# A minibinder against an SCP2 domain-containing protein

A phenylalanine on a target helix, beside an isoleucine, formed the hydrophobic centre of this site. The target was the SCP2 domain-containing protein of an Actinomycetes bacterium, possibly a single domain of it.

Target sequence: MPAYLSPAWFTEADALLRSSETMSAQSQGVQLVLEQRVGESDSATVWHVRFADGVVSMAAGPADSADVVFVSDTATAEGIRDGSLSAQAAFIAGDLRVEGSINALLEHAEMFAALTDVLGPLR

Starting minibinder: MSALGAILILLIRLMIFPGPDIDDADSEIELRDDGIVVVRDPRTGREWRARRSPYFRRVMSRVLRNYPERLRRLLGEYYSDEEFEEFRRRFLQ

A model of the two together, with the target as the first chain:
Amino acid sequence: MPAYLSPAWFTEADALLRSSETMSAQSQGVQLVLEQRVGESDSATVWHVRFADGVVSMAAGPADSADVVFVSDTATAEGIRDGSLSAQAAFIAGDLRVEGSINALLEHAEMFAALTDVLGPLR
Amino acid sequence: MSALGAILILLIRLMIFPGPDIDDADSEIELRDDGIVVVRDPRTGREWRARRSPYFRRVMSRVLRNYPERLRRLLGEYYSDEEFEEFRRRFLQ
């Protein structure tokens, strides 16, 4: 398995998303960009997922514009990744934040939930 | 599972990938009077604690005020309309 958030990791994540029948089905008619930012702005790791009418992809770097942005510091993201920190507790504490269109999250809840399953091989 | 817990599970699933393969639908969430929230994983017995932040209250209030029908639809497997509306009303107080 490639290192989390390495170039190889993004390449494999992108391939999994593009080839997923579930992502293709769930993203029909959808135009949405989800961005994630981990760390301080100068040294933040940033990537995004694009949902474009049956095609879903991931790329390193910021999007030109994002509908939803998730923001956390490195310690929070690492704790959630390795299970030492609950994502729910982090959100309640304000350490994991969401910016942008909350309606987009609610409208496409099943599509976003499927991301975790599709990316399961990279866990 | 409380209505708050169900809402948090939906939002958290939208915020986190990749992460541990945990079925968050079974997570137990306790709201304490002192402003602490306890999250429990019933499978392992692990607990996490957090003080409710002004950020959390602002986001949840906005979601409950502006998108009640979407939340009701998403939570309908877990809660009656009456249970959801009571939770919503009490939270927004």
């Amino acid at each position: 398995m490639p290192a989390y958030l390495s170039p190889a990791w993004f390449t494999e994540a992108d391939a999994l998303l593009r080839s997923s029948e579930t992502m293709s089905a769930q993203s029909q008619g959808v135009q949405l960009v989800l961005e994630q930012r981990v760390g301080e702005s100068d040294s933040a790791t940033v990537w995004h997922v694009r949902f474009a009418d049956g095609v879903v992809s991931m790329a390193a770097g910021p999007a030109d514009s994002a509908d939803v942005v998730f923001v956390s510091d490195t310690a929070t993201a690492e704790g959630i990744r390795d299970g030492s920190l609950s994502a729910q507790a982090a959100f309640i504490a304000g350490d994991l934040r969401v910016e942008g269109s909350i309606n987009a999250l609610l409208e496409h809840a099943e599509m976003f939930a499927a991301l975790t399953d599709v990316l399961g091989p990279l866990r | 599972m409380s209505a708050l817990g169900a809402i948090l599970i939906l939002l958290i699933r939208l915020m986190i990938f990749p992460g541990p393969d945990i079925d968050d639908a079974d997570s137990e969430i306790e709201l304490r009077d002192d402003g602490i929230v306890v999250v429990r994983d019933p499978r392992t017995g692990r607990e996490w604690r957090a003080r409710r932040s002004p950020y959390f209250r602002r986001v949840m209030s906005r979601v409950l005020r502006n998108y009640p029908e979407r939340l009701r639809r998403l939570l309908g497997e877990y809660y009656s309309d009456e249970e959801f509306e009571e939770f919503r009303r009490r939270f927004l107080q």

Two binder helices surrounded target Phe91 and Ile92, a strand ran along target residues 83–93, and a third helix reached target Leu106. All structures and changes in binding described here were computational predictions, not observations. Each variant mutated the binder and was compared with the working design, the best obtained up to that point.

## 1. p.Met15Lys and p.Ala50Leu

Met15, in the binder's first helix, nestled among target Phe70, Phe91, Leu96 and Val98. Ala50, in its third strand, met target Ala89, Ile92 and Ala93. The variant ranked far worse and could not be placed reliably on the target. Burying a charge among hydrophobic residues was a likely cause, although the larger leucine may have contributed.

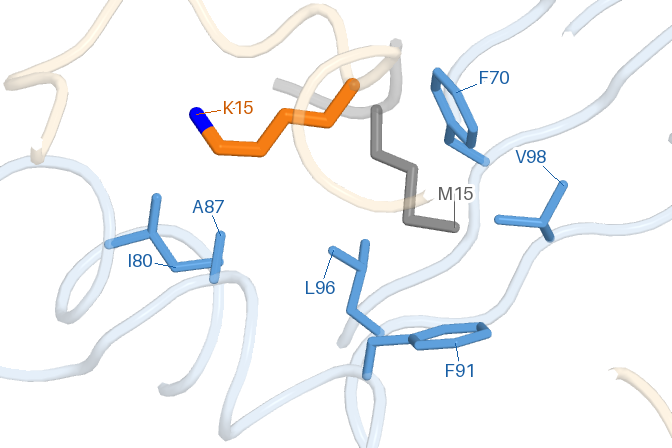
The p.Met15Lys site, with the old side chain gray, the new one orange, and target residues including Phe70, Phe91 and Leu96 blue. These views use one predicted model apiece and draw its polar contacts as dashes; a bond that most other predictions lack is treated as absent in the text.

## 2. p.Phe17Tyr and p.Asp21Arg

In the loop after the binder's first helix, Phe17 touched target Leu119, while Asp21 had no lasting partner. The ranking hardly moved. Tyrosine lay against target Ile80 instead and arginine stayed free, suggesting an adaptable loop.

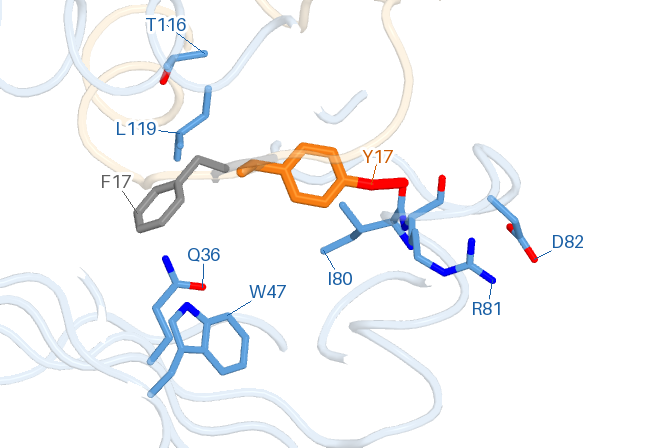
The p.Phe17Tyr site with target Ile80 and Leu119.

## 3. p.Ser53Gly and p.Tyr55Arg

Binder loop residue Ser53 hydrogen-bonded to the backbone of target Ile92 and Gly94. Tyr55, in the second helix, touched target Phe91, Gly94 and Arg97 and bonded to the Val98 backbone. This pair ranked far worse, leaving no trustworthy pose. Glycine may have loosened the loop, and arginine may have been repelled by target Arg97.

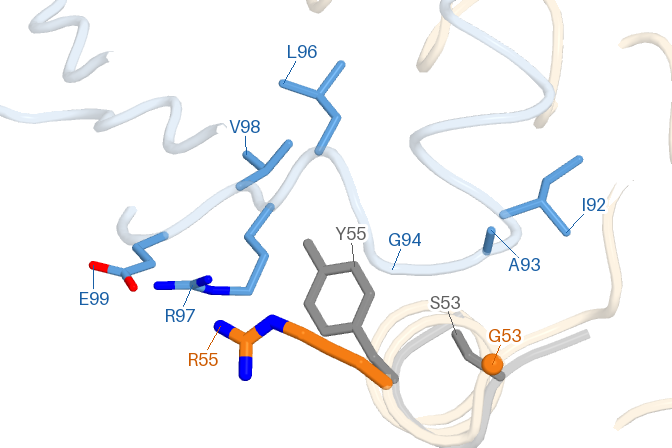
The p.Ser53Gly and p.Tyr55Arg sites with target Ile92, Gly94 and Arg97.

## 4. p.Leu14Phe and p.Leu71Ser

Leu14, in the binder's first helix, rested on target Leu105, Ala109 and Phe112; Leu71, in its third, met target Leu106. The variant ranked about the same. Phenylalanine kept target Ala109 and Phe112, while serine and binder Leu74 lost contact, implying that this part of the third helix contributed little.

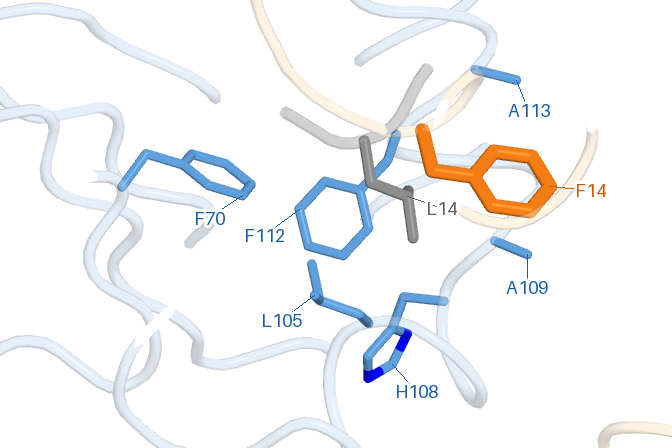
The p.Leu14Phe site with target Leu105, Ala109 and Phe112.

## 5. p.Asp24Glu and p.Leu74Phe

Binder loop residue Asp24 grazed target Gln88, and Leu74 touched target Ala109. Rank was essentially unchanged. The longer glutamate hydrogen-bonded to Gln88, while phenylalanine found no steady partner; the gain and loss were perhaps small or offsetting.

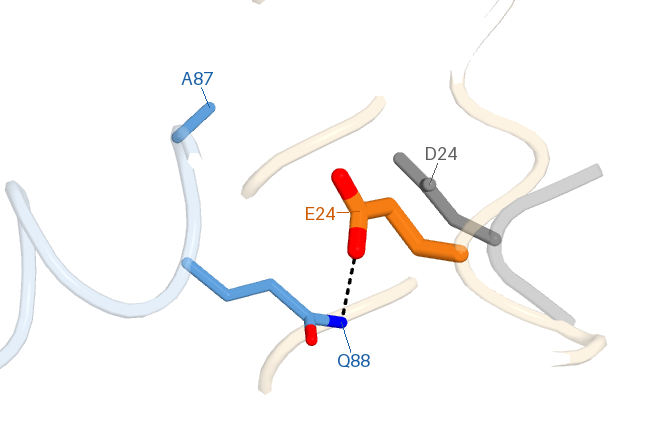
The p.Asp24Glu site with target Ala87 and Gln88.

## 6. p.Ile9Leu and p.Ile12Asp

On the binder's first helix, Ile9 brushed target Gln88 and Ile12 covered target Ala87, Gln88 and Phe91. The result ranked roughly level with the working design. Leucine remained marginal, and aspartate kept only Gln88. Position 12 may have been close enough to solvent to tolerate a charge.

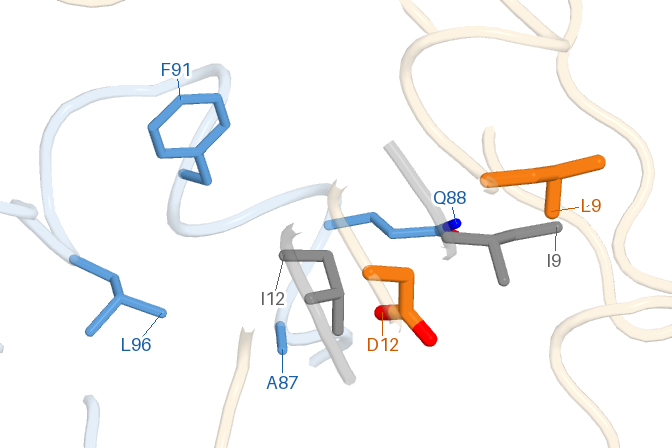
The p.Ile9Leu and p.Ile12Asp sites with target Ala87, Gln88 and Phe91.

## 7. p.Phe17Ala and p.Leu74Ile

Binder Phe17 and Leu74 had leaned on target Leu119 and Ala109, respectively. Replacing both made little difference to rank. Those contacts disappeared, but the alanine's backbone hydrogen-bonded to target Arg123, possibly compensating for the missing ring.

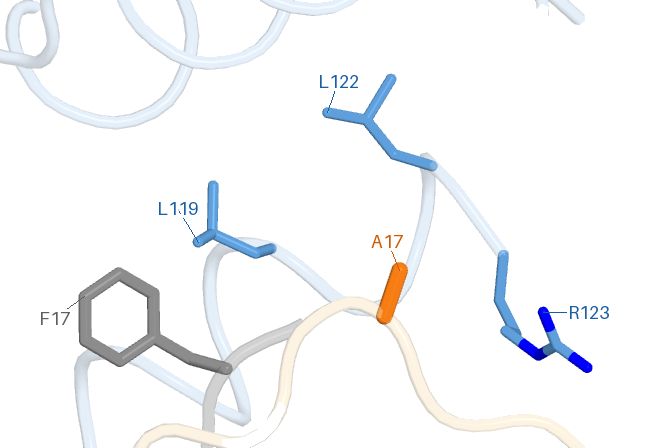
The p.Phe17Ala site with target Leu119 and Arg123, the old binder overlaid on the new pose.

## 8. p.Ile16Arg and p.Pro18Ile

In the binder loop, Ile16 touched target Ala87 and Leu96, and Pro18 touched target Tyr4 and Trp9. The variant ranked about the same. The arginine's backbone bonded to target Thr116, and the new isoleucine met target Phe70 and Leu96. The loop apparently exchanged one arrangement for a comparable one.

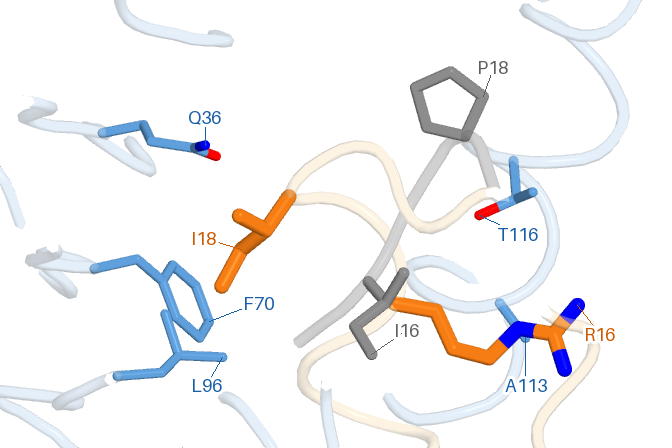
The p.Ile16Arg and p.Pro18Ile sites with target Phe70, Leu96 and Thr116, the old binder overlaid on the new pose.

## 9. p.Arg62Val and p.Leu71Tyr

Arg62, in the binder's second helix, just reached target Ile102, while Leu71 lay against target Leu106. This combination ranked worse. Valine made no steady contact and tyrosine kept Leu106, which explained little. Valine's low helix propensity or tyrosine's bulk could have been responsible.

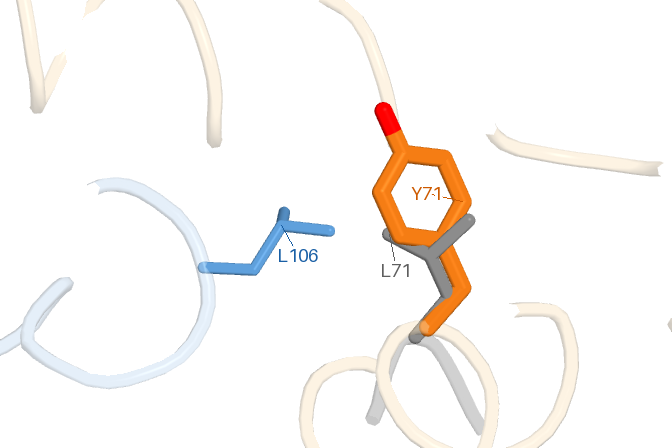
The p.Leu71Tyr site with target Leu106.

## 10. p.Phe17Arg and p.Asp24Glu

Binder Phe17 had contacted target Leu119, and Asp24 had skimmed target Gln88. No appreciable change in rank followed. Arginine settled against target Ile80, presumably through its aliphatic stem. Glutamate did not repeat its hydrogen bond from variant 5, suggesting that the bond was fragile.

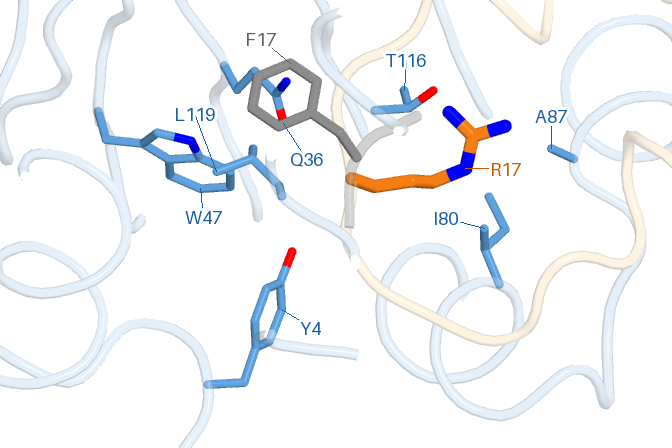
The p.Phe17Arg site with target Ile80 and Leu119.

## 11. p.Leu31Tyr and p.Arg62Glu

Leu31, in the binder's first strand, had no steady target partner, and Arg62 grazed target Ile102. The variant ranked better and became the working design, carrying both mutations forward. Contacts did not explain the gain: tyrosine remained unengaged, and glutamate only brushed Ile102. An effect on the binder's own fold or charge balance was possible, but neither mutation was tested alone.

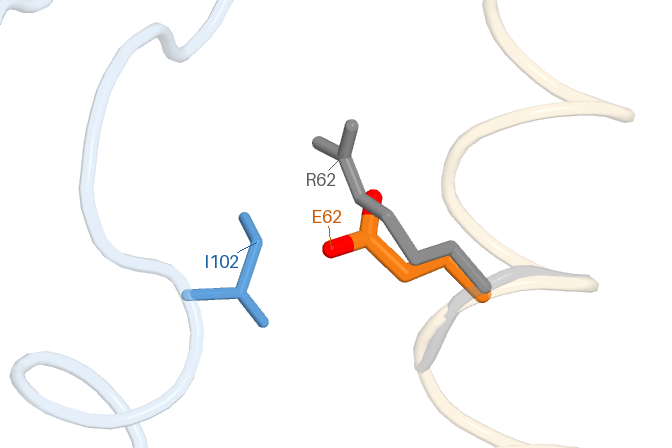
The p.Arg62Glu site with target Ile102.

## 12. p.Arg46Gln and p.Trp48Leu

On the binder's third strand, Arg46 hydrogen-bonded to the backbone of target Gly83. Trp48 bonded to that of target Ser84 and covered target Leu85 and Ser86. Their replacement ranked far worse. Leucine preserved the packing on Leu85 and Ser86, but the hydrogen bonds vanished and neighbouring contacts thinned. Glutamine was probably too short, and leucine lacked the indole's hydrogen-bond donor.

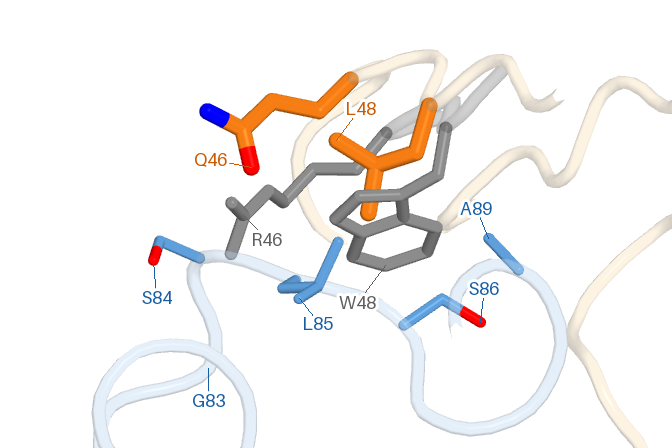
The p.Arg46Gln and p.Trp48Leu sites with target Gly83, Ser84, Leu85 and Ser86.

## 13. p.Leu11Tyr and p.Ile22Asp

Leu11, in the binder's first helix, touched target Phe91; loop residue Ile22 had no regular partner. The ranking held about steady. Tyrosine lost the contact, and aspartate grazed target Arg123. Repacking nearby, including binder Met15 reaching target Phe112, may have absorbed the loss.

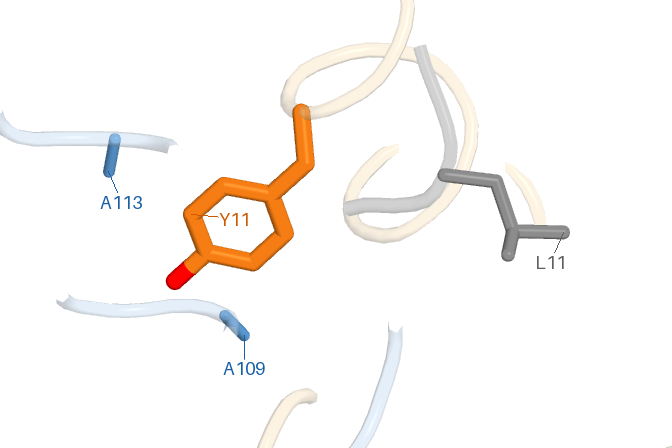
The p.Leu11Tyr site with target Ala109 and Ala113, the old binder overlaid on the new pose.

## 14. p.Asp24Asn and p.Ala50Leu

Binder Asp24 lightly touched target Gln88, while Ala50 fitted against target Ala89, Ile92 and Ala93. The variant ranked worse. Asparagine rested on Gln88, leucine lost Ala93, and binder Arg46 and Trp48 lost their bonds to target Gly83 and Ser84. Extra bulk at position 50 may have lifted the strand, a reading also consistent with variant 1.

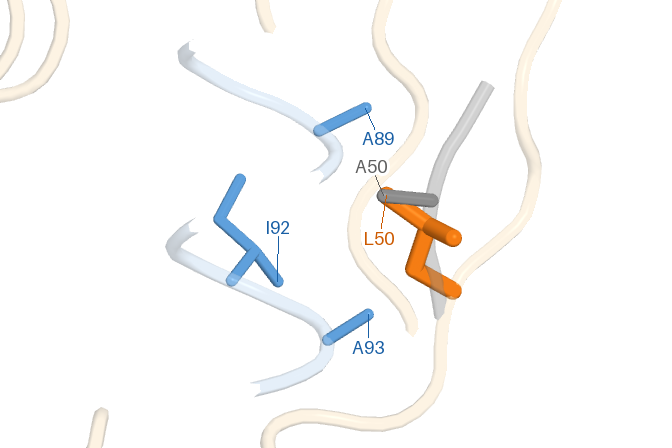
The p.Ala50Leu site with target Ala89, Ile92 and Ala93.

## 15. p.Ser27Trp and p.Arg70Tyr

Binder loop residue Ser27 skimmed target Gln88. Arg70, in the third helix, hydrogen-bonded to target Asn103 and lay along target Leu106 and Glu107. Together the mutations ranked worse. Tryptophan leaned on Gln88, but tyrosine scarcely reached the target. Losing arginine's hydrogen bond and its positive charge near Glu107 plausibly outweighed the new packing.

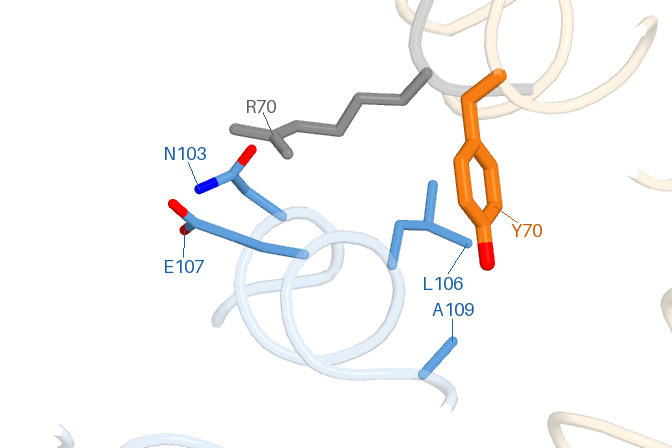
The p.Arg70Tyr site with target Asn103, Leu106 and Glu107.

## 16. p.Leu8Ile and p.Pro20Asn

Leu8, in the binder's first helix, met target Phe91 and Ile92, and loop residue Pro20 met target Arg81 and Asp82. The variant ranked on a par with the working design. Isoleucine touched target Gln88 and Ile92, while asparagine only brushed Arg81. A similar hydrophobe apparently sufficed, and the proline's contacts seemed dispensable.

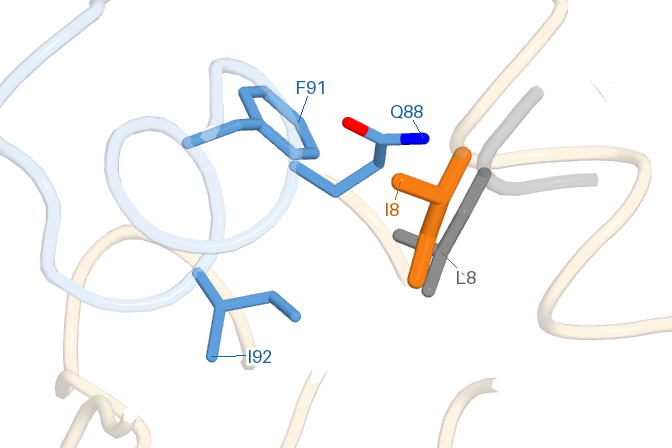
The p.Leu8Ile site with target Gln88, Phe91 and Ile92.

## 17. p.Tyr55Gln and p.Phe56Asn

Both rings, on the binder's second helix, touched target Phe91. Tyr55 also engaged target Arg97 and the Val98 backbone, and Phe56 met target Ile92. The pair ranked far worse, and no dependable pose emerged. Making both positions polar probably stripped too much hydrophobic cover from the centre of the site.

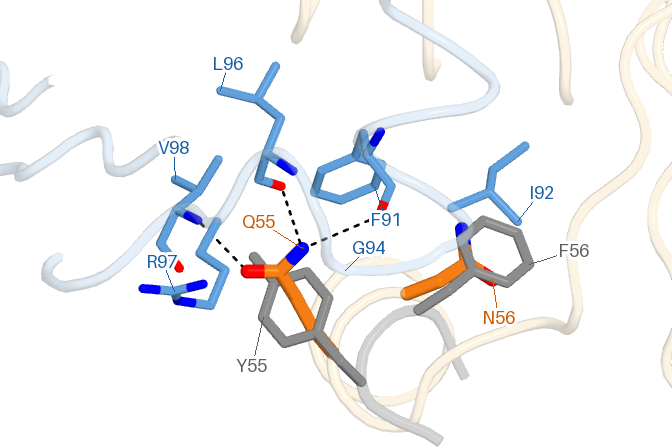
The p.Tyr55Gln and p.Phe56Asn sites with target Phe91, Ile92, Arg97 and Val98.

## 18. p.Ile16Gly and p.Tyr55Asn

In the working design, Ile16 touched target Leu34 and Leu115, while Tyr55 met target Phe91 and Arg97 and bonded to the Val98 backbone. This variant ranked better, and both mutations were kept. Asparagine preserved the Arg97 contact and Val98 bond, and glycine's backbone bonded to target Arg123. Binder Leu14, Pro18 and Val59 gained contacts with target Ala113, Ile80 and Ile102, respectively.

Glycine may have let the loop settle, although the credit could not be divided. The ring at position 55 was dispensable here, which pointed toward the loss of binder Phe56 as the likelier problem in variant 17.

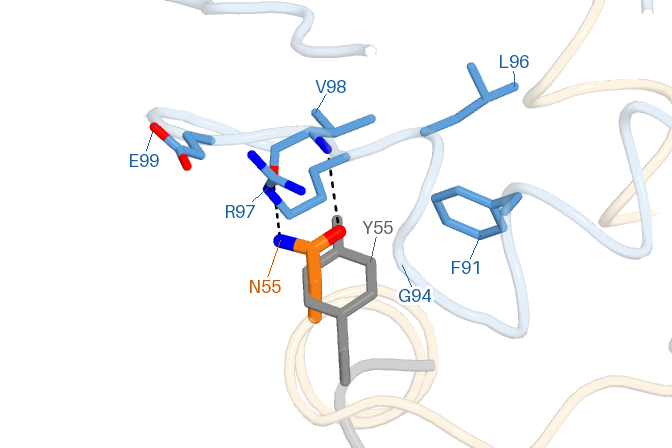
The p.Tyr55Asn site with target Phe91, Arg97 and Val98.

## 19. p.Met15Phe and p.Phe17Leu

Binder Met15 occupied the pocket of target Phe70, Phe91, Leu96 and Val98, and Phe17 now rested on target Ala77, Ile80 and Leu96. The result ranked far worse. The new phenylalanine kept only Phe70 and Leu96, leucine merely grazed target Tyr4, and the bond to target Arg123 disappeared. A rigid ring may have fitted the pocket poorly and displaced the loop. Position 17, though tolerant earlier, may also have mattered more in its new setting.

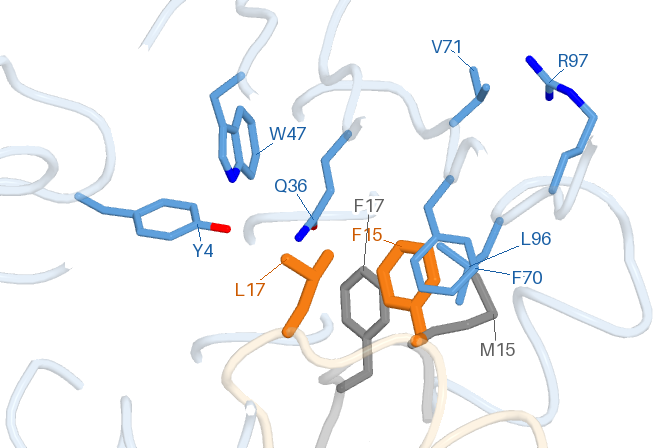
The p.Met15Phe and p.Phe17Leu sites with target Tyr4, Phe70 and Leu96.

## The final design and the target's preferences

Variant 18 was the best overall. Carrying p.Ile16Gly, p.Leu31Tyr, p.Tyr55Asn and p.Arg62Glu, it ranked far better than the start and had a confidently predicted interface.

Final sequence: MSALGAILILLIRLMGFPGPDIDDADSEIEYRDDGIVVVRDPRTGREWRARRSPNFRRVMSEVLRNYPERLRRLLGEYYSDEEFEEFRRRFLQ

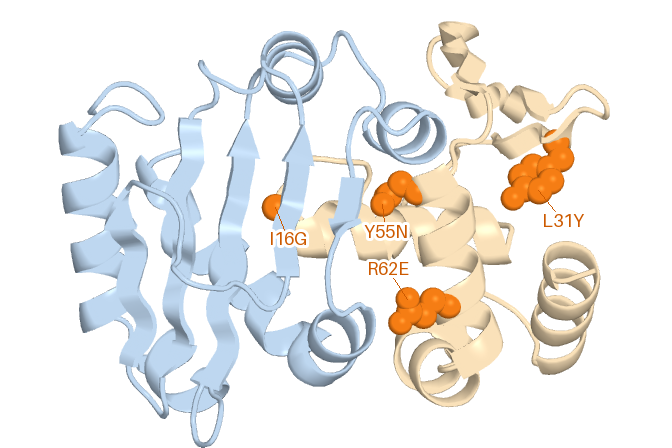
The final complex, with the target pale blue, the binder pale orange and the side chains that differ from the start as orange spheres.

The predictions favored hydrophobic cover for target Phe91 and Ile92, with a flexible methionine at binder position 15 and an aromatic ring at 56. Around this centre they favored hydrogen bonds to the target backbone from binder Arg46, Trp48, Ser53 and a neutral residue at 55. A small side chain suited binder position 50, and arginine suited 70, near target Glu107. Glycine at 16 with asparagine at 55 helped as a pair, as did tyrosine at 31 with glutamate at 62.

Because mutations came in pairs, the preferences at single positions remained inferences. On that basis, the predictions argued against a charge or rigid ring at 15, bulk at 50, glycine at 53 with arginine at 55, a polar residue at 56, and loss of the long hydrogen-bond donors at 46, 48 and 70.